# Shaping a minibinder against a glyoxalase-family protein

The binder covers an exposed β-strand, parts of nearby helices and a proline-containing loop on its target, a glyoxalase/fosfomycin resistance/dioxygenase domain-containing protein from Bacilli.

Target sequence, possibly one domain of the protein: MKILKSYTRVYVHHLNATLNRYQQLLSTTVESRFKYPQKGLELASIGNLLLISGNEDSLRPFRTTQITFLVDDLDEFVVFFKQHHFQIIHPYQHVPTGKNITVKDPEGFIAEYVQHV

Starting minibinder, 93 residues: GLVSISTFTDNEGAEHIRYLFRYQLPIDEENPDEQEYDTEALMDQAWAKAKRIKKELEKENPDYTFKIAGVMQSIKKATLTELLVFKEIPKNQ

The two are predicted to dock like this:
Amino acid sequence: MKILKSYTRVYVHHLNATLNRYQQLLSTTVESRFKYPQKGLELASIGNLLLISGNEDSLRPFRTTQITFLVDDLDEFVVFFKQHHFQIIHPYQHVPTGKNITVKDPEGFIAEYVQHV
Amino acid sequence: GLVSISTFTDNEGAEHIRYLFRYQLPIDEENPDEQEYDTEALMDQAWAKAKRIKKELEKENPDYTFKIAGVMQSIKKATLTELLVFKEIPKNQ
């Protein structure tokens, strides 16, 4: 059970303008970009930031999620969550790029856990 | 090119067939660092490619339509990796 990388989530309406600002501020380049039309979202990673863009209706279900963890084996994390009474916010699901779950710990910390394909 | 055709079951128990295409392309071998890539243009190009593949898939599989389920790009050391994901949808339903 290993966390491979952590991303601070940044919800935006204007992806390209925001990316241009963070490329300058962080002196780095975009690592990845993902367009997800079924959710009305486009995402991009830069440094330790995950920019999540869409209109407000598209963003609203996800705004409470505070961080994204990239993990080695999501199924092991799910066993831990059940044993420690984490609340499921967004259910375990297979998505085009892998699988994810969003959970809330007993203190109210809401995090997404993602395993890539 | 095409790297997998797989099935998955959604939350309602319906089976879906997913086509995954993967491409790796060099984008700047002479200046691999320091470059600010125009990732909006790269995504637009990948989306255009996905639309062309959608049309080809529909031509080869006339009983189905295809939706572009997602387009992902990542850049590492001036290599662009693209994943293009399609969902197969029967026309008669």

All structures and outcomes here are computed predictions, not laboratory measurements.

The binder's third strand pairs with the exposed strand, forming backbone hydrogen bonds to target Glu31, Arg33 and Lys35. Its first helix lies alongside, while its Arg18 and Val85 reach target Val95 and Pro96 in the loop. Each variant is made from, and compared with, the best design so far, called the parent sequence.

## 1. Ser74Lys

Q: What does Ser74Lys do in the binder's third strand?

A: Predicted binding is much stronger, and this becomes the parent sequence. Lysine rests against target Ser32, as serine did. The gains appear elsewhere: binder Phe8 meets target Val95 and Pro96, and binder Asn11 hydrogen-bonds to the backbone of target Tyr92, suggesting better seating against the loop.

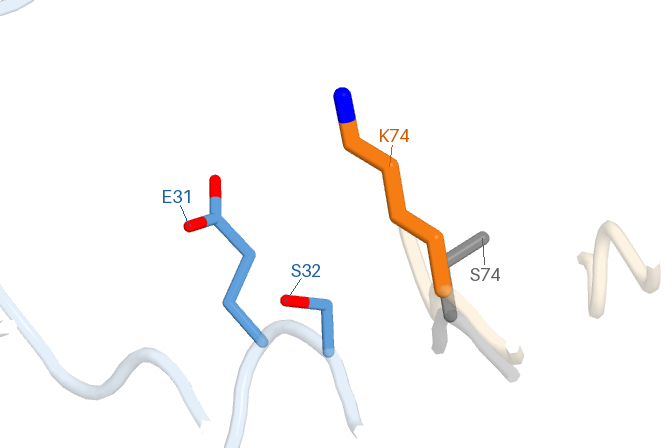
Ser74Lys, with the old side chain gray, the new one orange, and target Glu31 and Ser32 blue. The close-ups each come from a single predicted structure, whose polar contacts are dashed; only those that persist from model to model count as bonds in the text.

## 2. Ile68Ala, Ile75Ala, Val85Ile, Lys87Arg

Q: How do Ile68Ala and Ile75Ala in the third strand combine with Val85Ile and Lys87Arg in the fourth?

A: The variant is expected to be a much weaker binder. In the parent, binder Ile75 pairs with target Glu31 and binder Val85 touches target Pro96. No reliable complex emerges, so the loss cannot be traced to one edit.

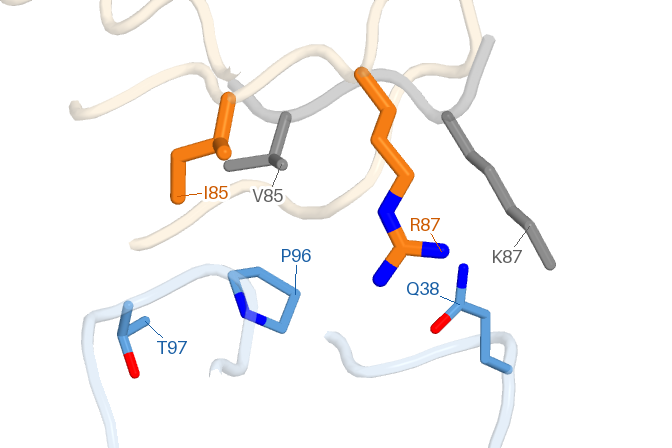
Val85Ile and Lys87Arg near target Gln38, Pro96 and Thr97.

## 3. Phe8Tyr

Q: What if Phe8Tyr adds a hydroxyl to a ring in the first strand?

A: Predicted binding is much weaker. The ring keeps target His94 but leaves Val95 and Pro96, and binder Asn11 and Arg18 lose loop contacts too. The hydroxyl appears to disturb the fit in this particular parent.

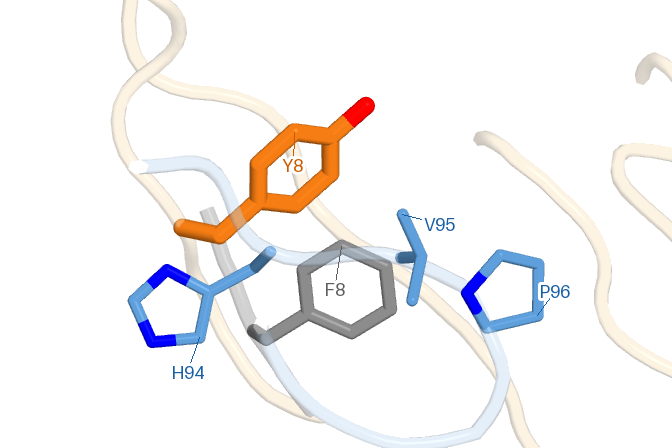
Phe8Tyr beside target His94, Val95 and Pro96.

## 4. Arg18Tyr, Trp47Gln, Gly70Asp, Ile75Thr

Q: What follows from Arg18Tyr in the second strand, Trp47Gln in the first helix, and Gly70Asp and Ile75Thr in the third strand?

A: Predicted binding weakens sharply, and the binder's placement becomes uncertain. Tyrosine probably cannot reproduce arginine's hydrogen bonds to the target loop's backbone, and glutamine offers less surface than tryptophan to target Lys35 and Pro37. Any of the edits could contribute.

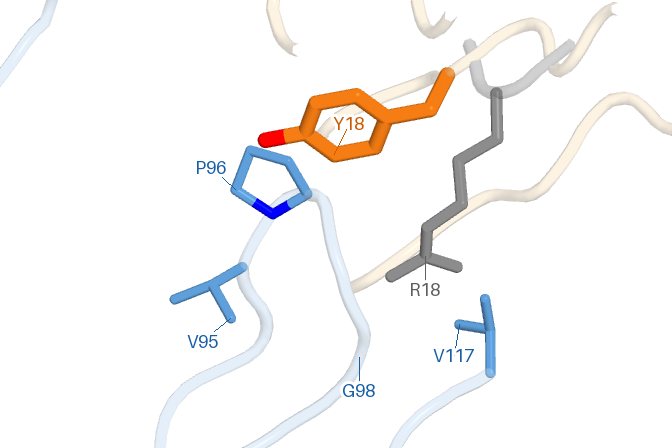
Arg18Tyr, overlaid on the parent's pose, with target Val95, Pro96, Gly98 and Val117.

## 5. Asn11Leu, Arg18Val, Glu40Leu, Ile75Arg

Q: Suppose Asn11Leu in a loop joins Glu40Leu in the first helix and Arg18Val and Ile75Arg in the sheet?

A: A much weaker binder is expected. Binder Leu11 touches target Pro91 and Gln93, and position 75 keeps its strand pairing. However, the new hydrophobic side chains give up hydrogen bonds to target Asn16, Tyr92, Val95, Pro96 and Gly98, a plausible shared cause.

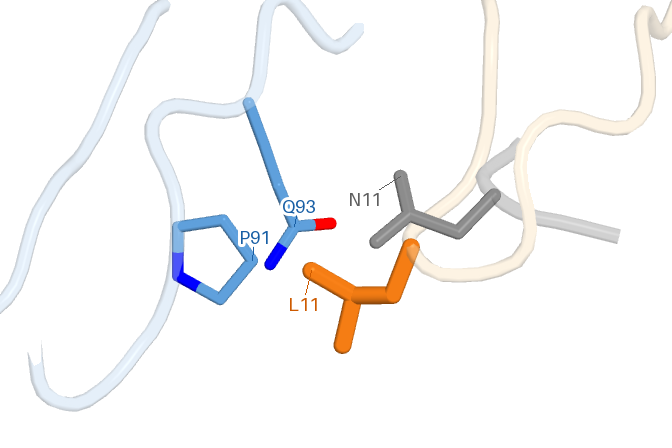
Asn11Leu near target Pro91 and Gln93, with the parent overlaid on the new pose.

## 6. Glu36Asp

Q: How much does shortening a loop side chain through Glu36Asp matter?

A: Predicted binding is far weaker. Aspartate keeps the charge but loses glutamate's contact with target Thr29, so reach may matter here. Binder Phe8 also slips off target Val95 and Pro96.

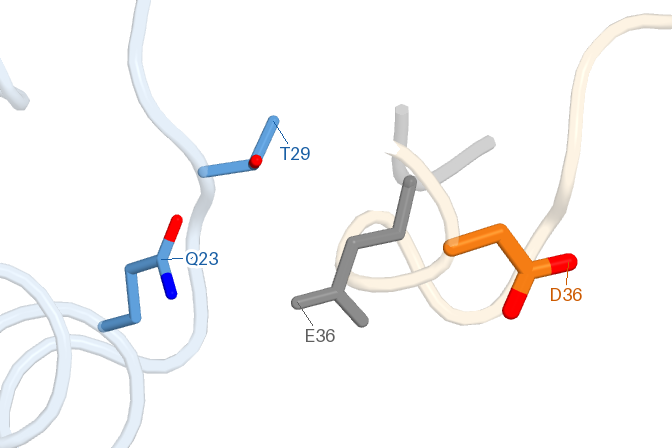
Glu36Asp with target Gln23 and Thr29.

## 7. Met43Gln, Val71Glu, Ile75Arg, Val85Leu

Q: What happens with Met43Gln in the first helix and Val71Glu, Ile75Arg and Val85Leu in the sheet?

A: Expected binding is much weaker, with no dependable arrangement of the two proteins. In the parent, binder Met43 lies against target Arg33 and Lys35, while binder Val71 and Ile75 pair with that strand. Polar replacements may unsettle this region, though their effects cannot be separated.

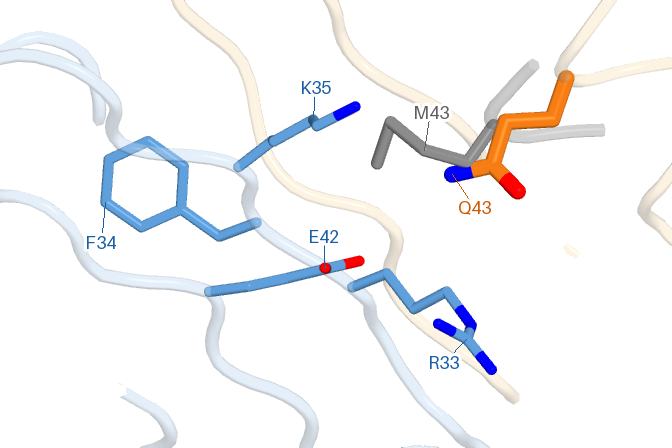
Met43Gln, placed on the parent's pose, near target Arg33, Phe34 and Lys35.

## 8. Ala69Arg

Q: How does the third strand respond to Ala69Arg?

A: The variant is expected to be a far weaker binder and cannot be placed reliably. The alanine sits just at the edge of contact with target Lys35 through Gln38 and Pro96. A long, charged arginine probably does not fit that space.

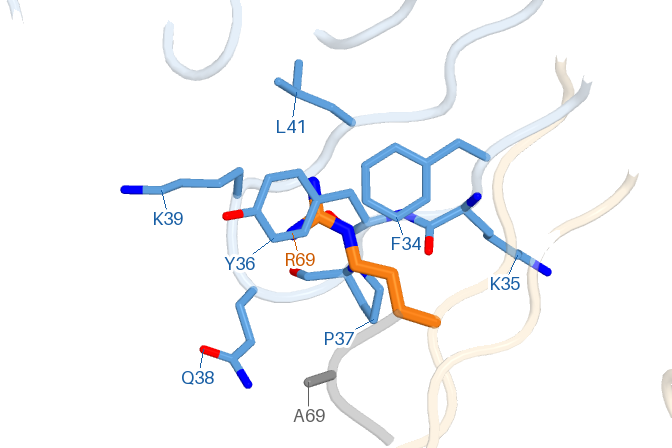
Ala69Arg, overlaid on the parent's pose, with target Phe34 through Lys39 and Leu41.

## 9. Val85Thr

Q: What comes of Val85Thr, which swaps a methyl for a hydroxyl in the fourth strand?

A: Predicted binding is stronger, and the edit joins the parent sequence. Threonine keeps valine's branched shape and its contact with target Pro96. Binder Lys74 gains target Glu31, while binder Arg18 loses its bond to target Gly98. This trade does not clearly explain the gain.

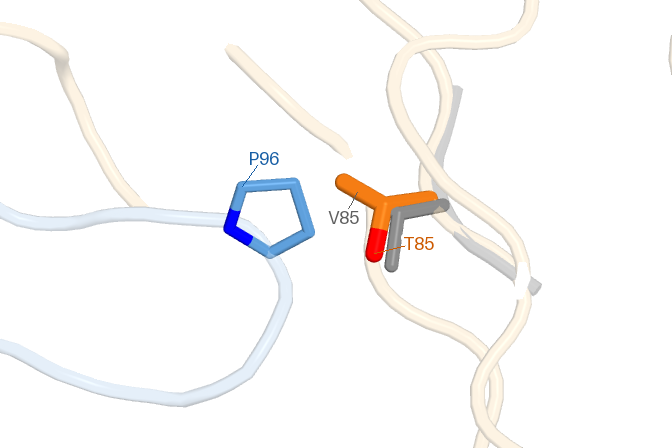
Val85Thr beside target Pro96.

## 10. Phe8Tyr

Q: With Thr85 in the binder, what does Phe8Tyr do in the first strand?

A: Predicted binding is about the same, so the parent sequence stays. Tyrosine now covers target His94, Val95 and Pro96 as phenylalanine does, and binder Arg18 regains target Gly98. Only position 85 differs from variant 3, suggesting that tolerance for tyrosine depends on its surroundings.

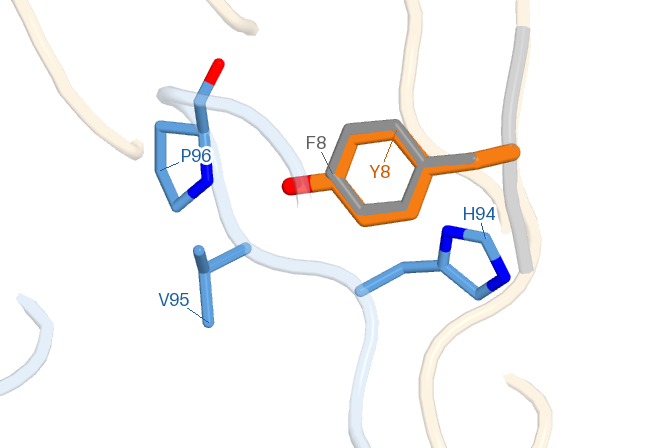
Phe8Tyr with target His94, Val95 and Pro96.

## 11. Phe8Leu

Q: And what about Phe8Leu at the same position?

A: This is expected to be a much weaker binder. Leucine only grazes target Val95, and binder Arg18 loses its bonds to the backbone of target Val95 and Pro96. A broad aromatic face seems to supply something that hydrophobicity alone does not.

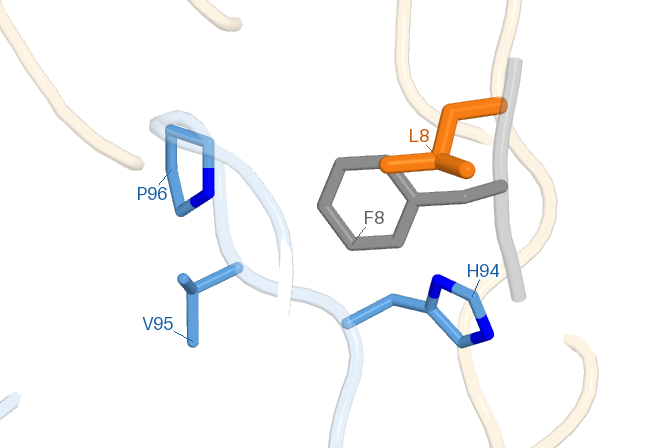
Phe8Leu near target His94, Val95 and Pro96.

## 12. Ser6Asp

Q: What is the effect of adding a charge to the first strand with Ser6Asp?

A: Predicted binding is essentially unchanged, and the edit is not kept. Neither side chain makes lasting contact with the target, which probably explains the tolerance.

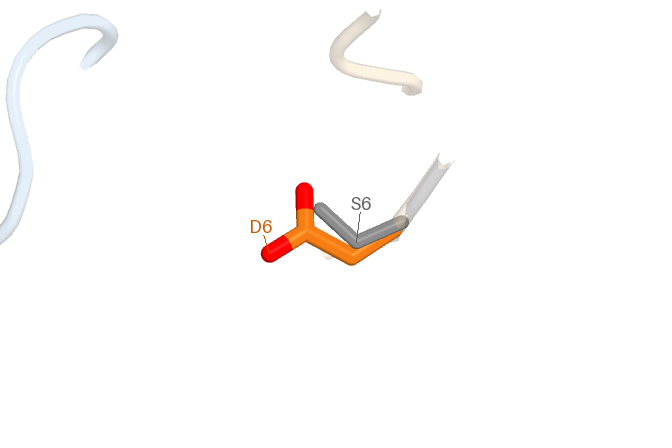
Ser6Asp, with no target residue close enough to draw.

## 13. Phe8Leu, Glu36Asp, Thr39Met, Ile68Arg

Q: How do Phe8Leu and Ile68Arg in the sheet fare with Glu36Asp in a loop and Thr39Met in the first helix?

A: Predicted binding is far weaker, and no trustworthy complex results. Phe8Leu and Glu36Asp are each costly alone, and methionine lacks the hydroxyl with which threonine can bond to target Arg33. Each edit's share is unknown.

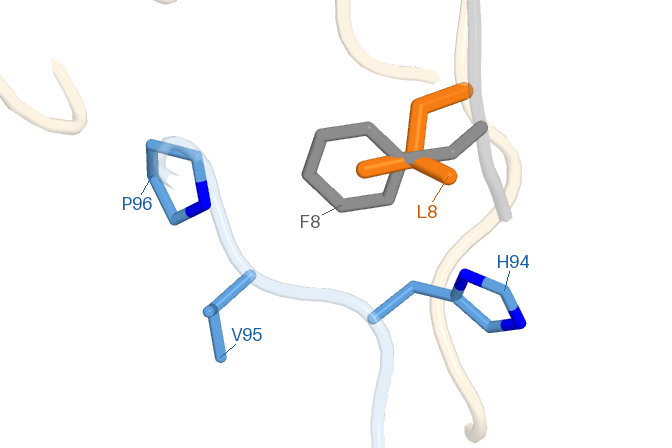
Phe8Leu with target His94, Val95 and Pro96.

## 14. Glu36His, Met43Arg, Asp44Leu, Ala69Gly

Q: What if Glu36His in a loop accompanies Met43Arg and Asp44Leu in the first helix and Ala69Gly in the third strand?

A: A much weaker binder is expected, and its position is unresolved. Among the possible causes, arginine brings positive charge to where methionine meets target Arg33 and Lys35, and glycine removes the methyl beside target Gln38.

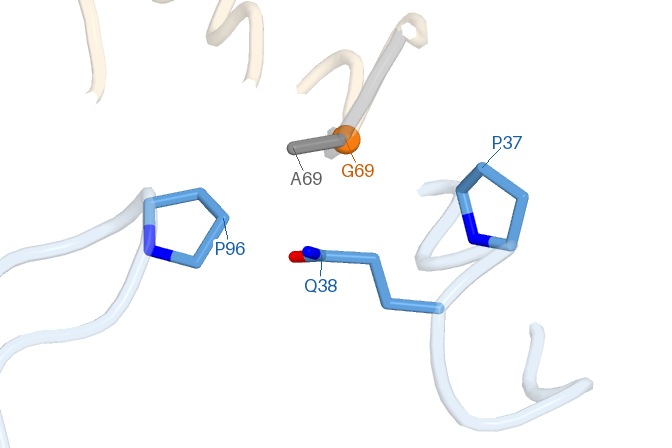
Ala69Gly, set on the parent's pose, near target Pro37, Gln38 and Pro96.

## 15. His16Arg

Q: What does His16Arg change in the second strand?

A: Predicted binding becomes much weaker. Arginine hydrogen-bonds to target Gln38, as histidine did, but binder Phe8, Ala69 and Lys74 lose target Pro96, Gln38 and Glu31, respectively. Accommodating the longer side chain may shift the binder.

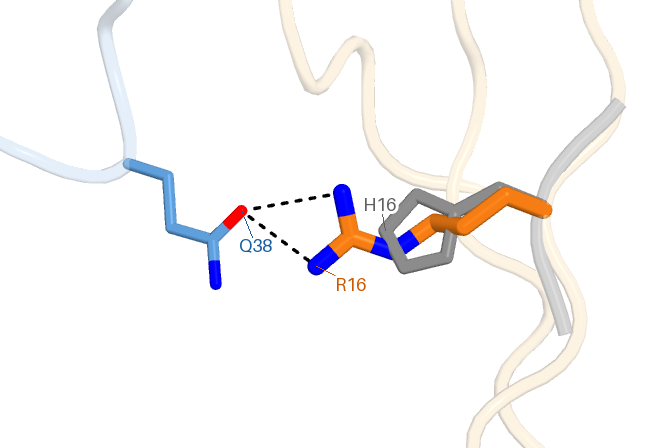
His16Arg beside target Gln38.

## 16. Phe8Tyr, Lys67Glu, Met72Leu, Gln73Thr

Q: How does Phe8Tyr fare together with Lys67Glu, Met72Leu and Gln73Thr in the third strand?

A: The variant is expected to be a stronger binder and becomes the parent sequence. Binder Tyr8 keeps the ring's loop contacts, Leu72 still meets target Phe34 and Thr97, and binder Thr73 still pairs with target Arg33. Binder Glu67 now brushes target Gln38.

Elsewhere, binder Arg18 and Met43 regain target Gly98 and Phe34, respectively, while binder Lys74 leaves target Glu31. Threonine's preference for strands may help, but the gain belongs to the set, and Phe8Tyr alone is neutral in this background.

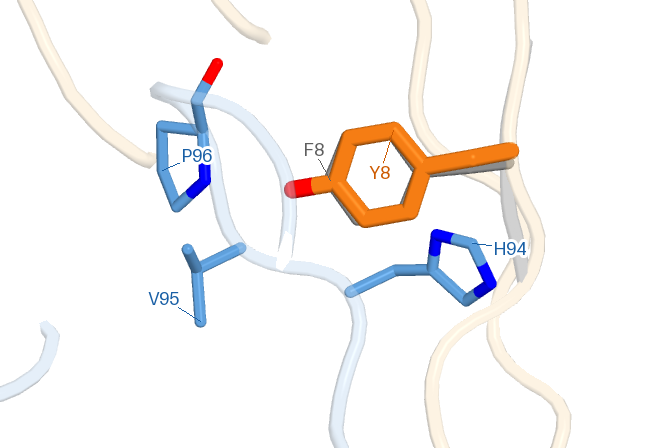
Phe8Tyr alongside target His94, Val95 and Pro96.

## 17. Lys87Gln

Q: What happens when Lys87Gln removes a charge from the fourth strand?

A: Expected binding is much weaker. Glutamine hydrogen-bonds to target Gln38, which lysine only skimmed, but binder His16 loses its own bond to that residue and binder Arg18 loses target Gly98. The new bond may displace a more useful one.

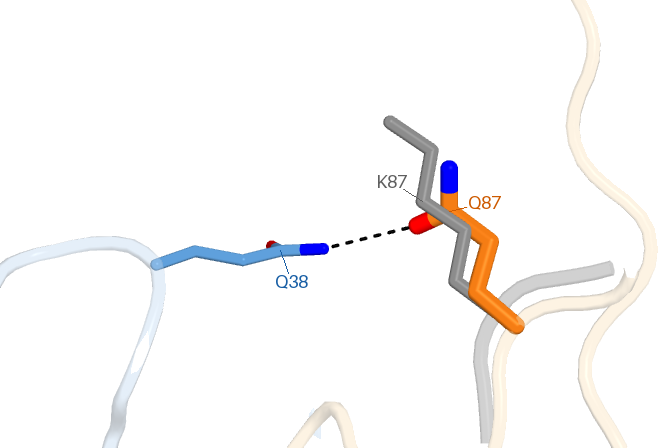
Lys87Gln next to target Gln38.

## 18. Glu40His

Q: How does the first helix take Glu40His?

A: Predicted binding holds about level, and the parent sequence is retained. The hydrogen bond to target Asn16 disappears, leaving only glancing contact with it and target Arg33, while binder Lys74 regains target Glu31. That bond appears dispensable here.

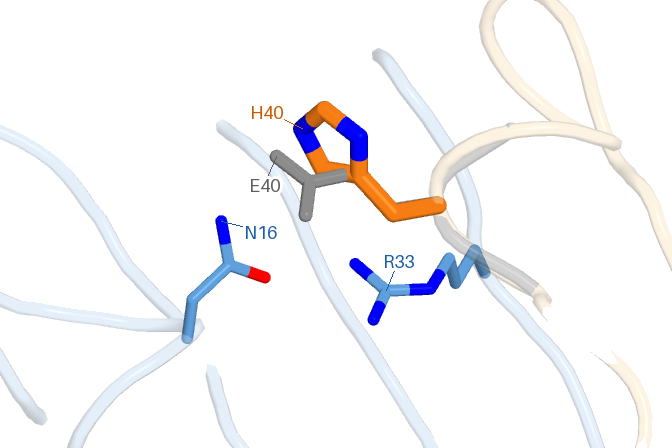
Glu40His near target Asn16 and Arg33.

## 19. Ala69Met, Val71Ile, Thr73Glu, Thr85Phe

Q: What results from Ala69Met, Val71Ile and Thr73Glu in the third strand, with Thr85Phe in the fourth?

A: Predicted binding is far weaker. The strand pairing survives, but binder Met69 and Phe85 both rest on target Pro96, and binder Tyr8 loses target His94, Val95 and Pro96. Together, the larger side chains may crowd the tyrosine off the loop.

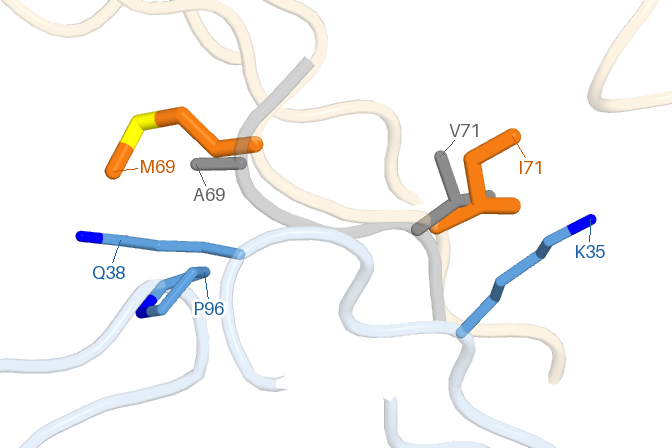
Ala69Met and Val71Ile with target Lys35, Gln38 and Pro96.

## What this target wants from a binder

Variant 16 is the best design overall and is expected to be a much stronger binder than the start. It carries Phe8Tyr, Lys67Glu, Met72Leu, Gln73Thr, Ser74Lys and Val85Thr, and its interface is confidently predicted.

Final sequence: GLVSISTYTDNEGAEHIRYLFRYQLPIDEENPDEQEYDTEALMDQAWAKAKRIKKELEKENPDYTFEIAGVLTKIKKATLTELLTFKEIPKNQ

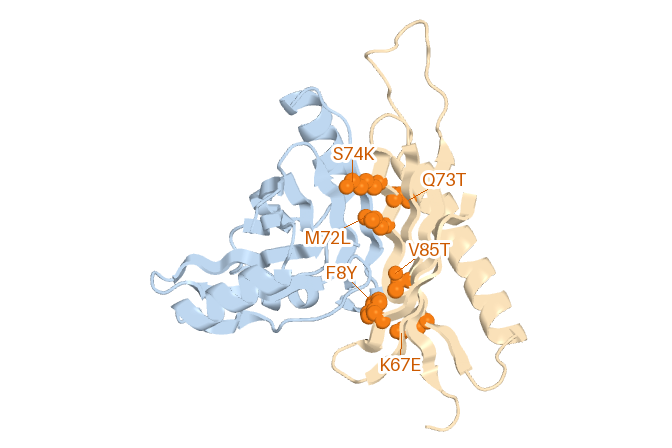
The final complex, with the target pale blue, the binder pale orange, and side chains that differ from the start as orange spheres.

The predictions favor a binder that pairs with the target's exposed strand while holding the neighbouring loop. Binder positions 71, 73 and 75 supply the backbone pairing. Hydrophobic Met43, Trp47 and Leu72 of the binder pack around the target strand, binder Thr39 bonds to target Arg33, and lysine is strongly preferred to serine at binder position 74.

Facing the loop, they favor an aromatic ring at binder position 8, hydrogen-bonding Asn11 and Arg18, and a compact threonine at 85. Tyrosine at 8 is tolerated only in variants that also carry that threonine. Binder His16 and a small Ala69 suit target Gln38, and glutamate at binder position 36 reaches target Thr29.

The predictions argue against bulk at binder position 69, leucine at 8, aspartate at 36, arginine at 16 and glutamine at 87, whereas positions 6 and 40 accept the single edits tried. Above all, they favor protecting the loop contacts, since predicted binding can fall sharply even with the strand pairing intact.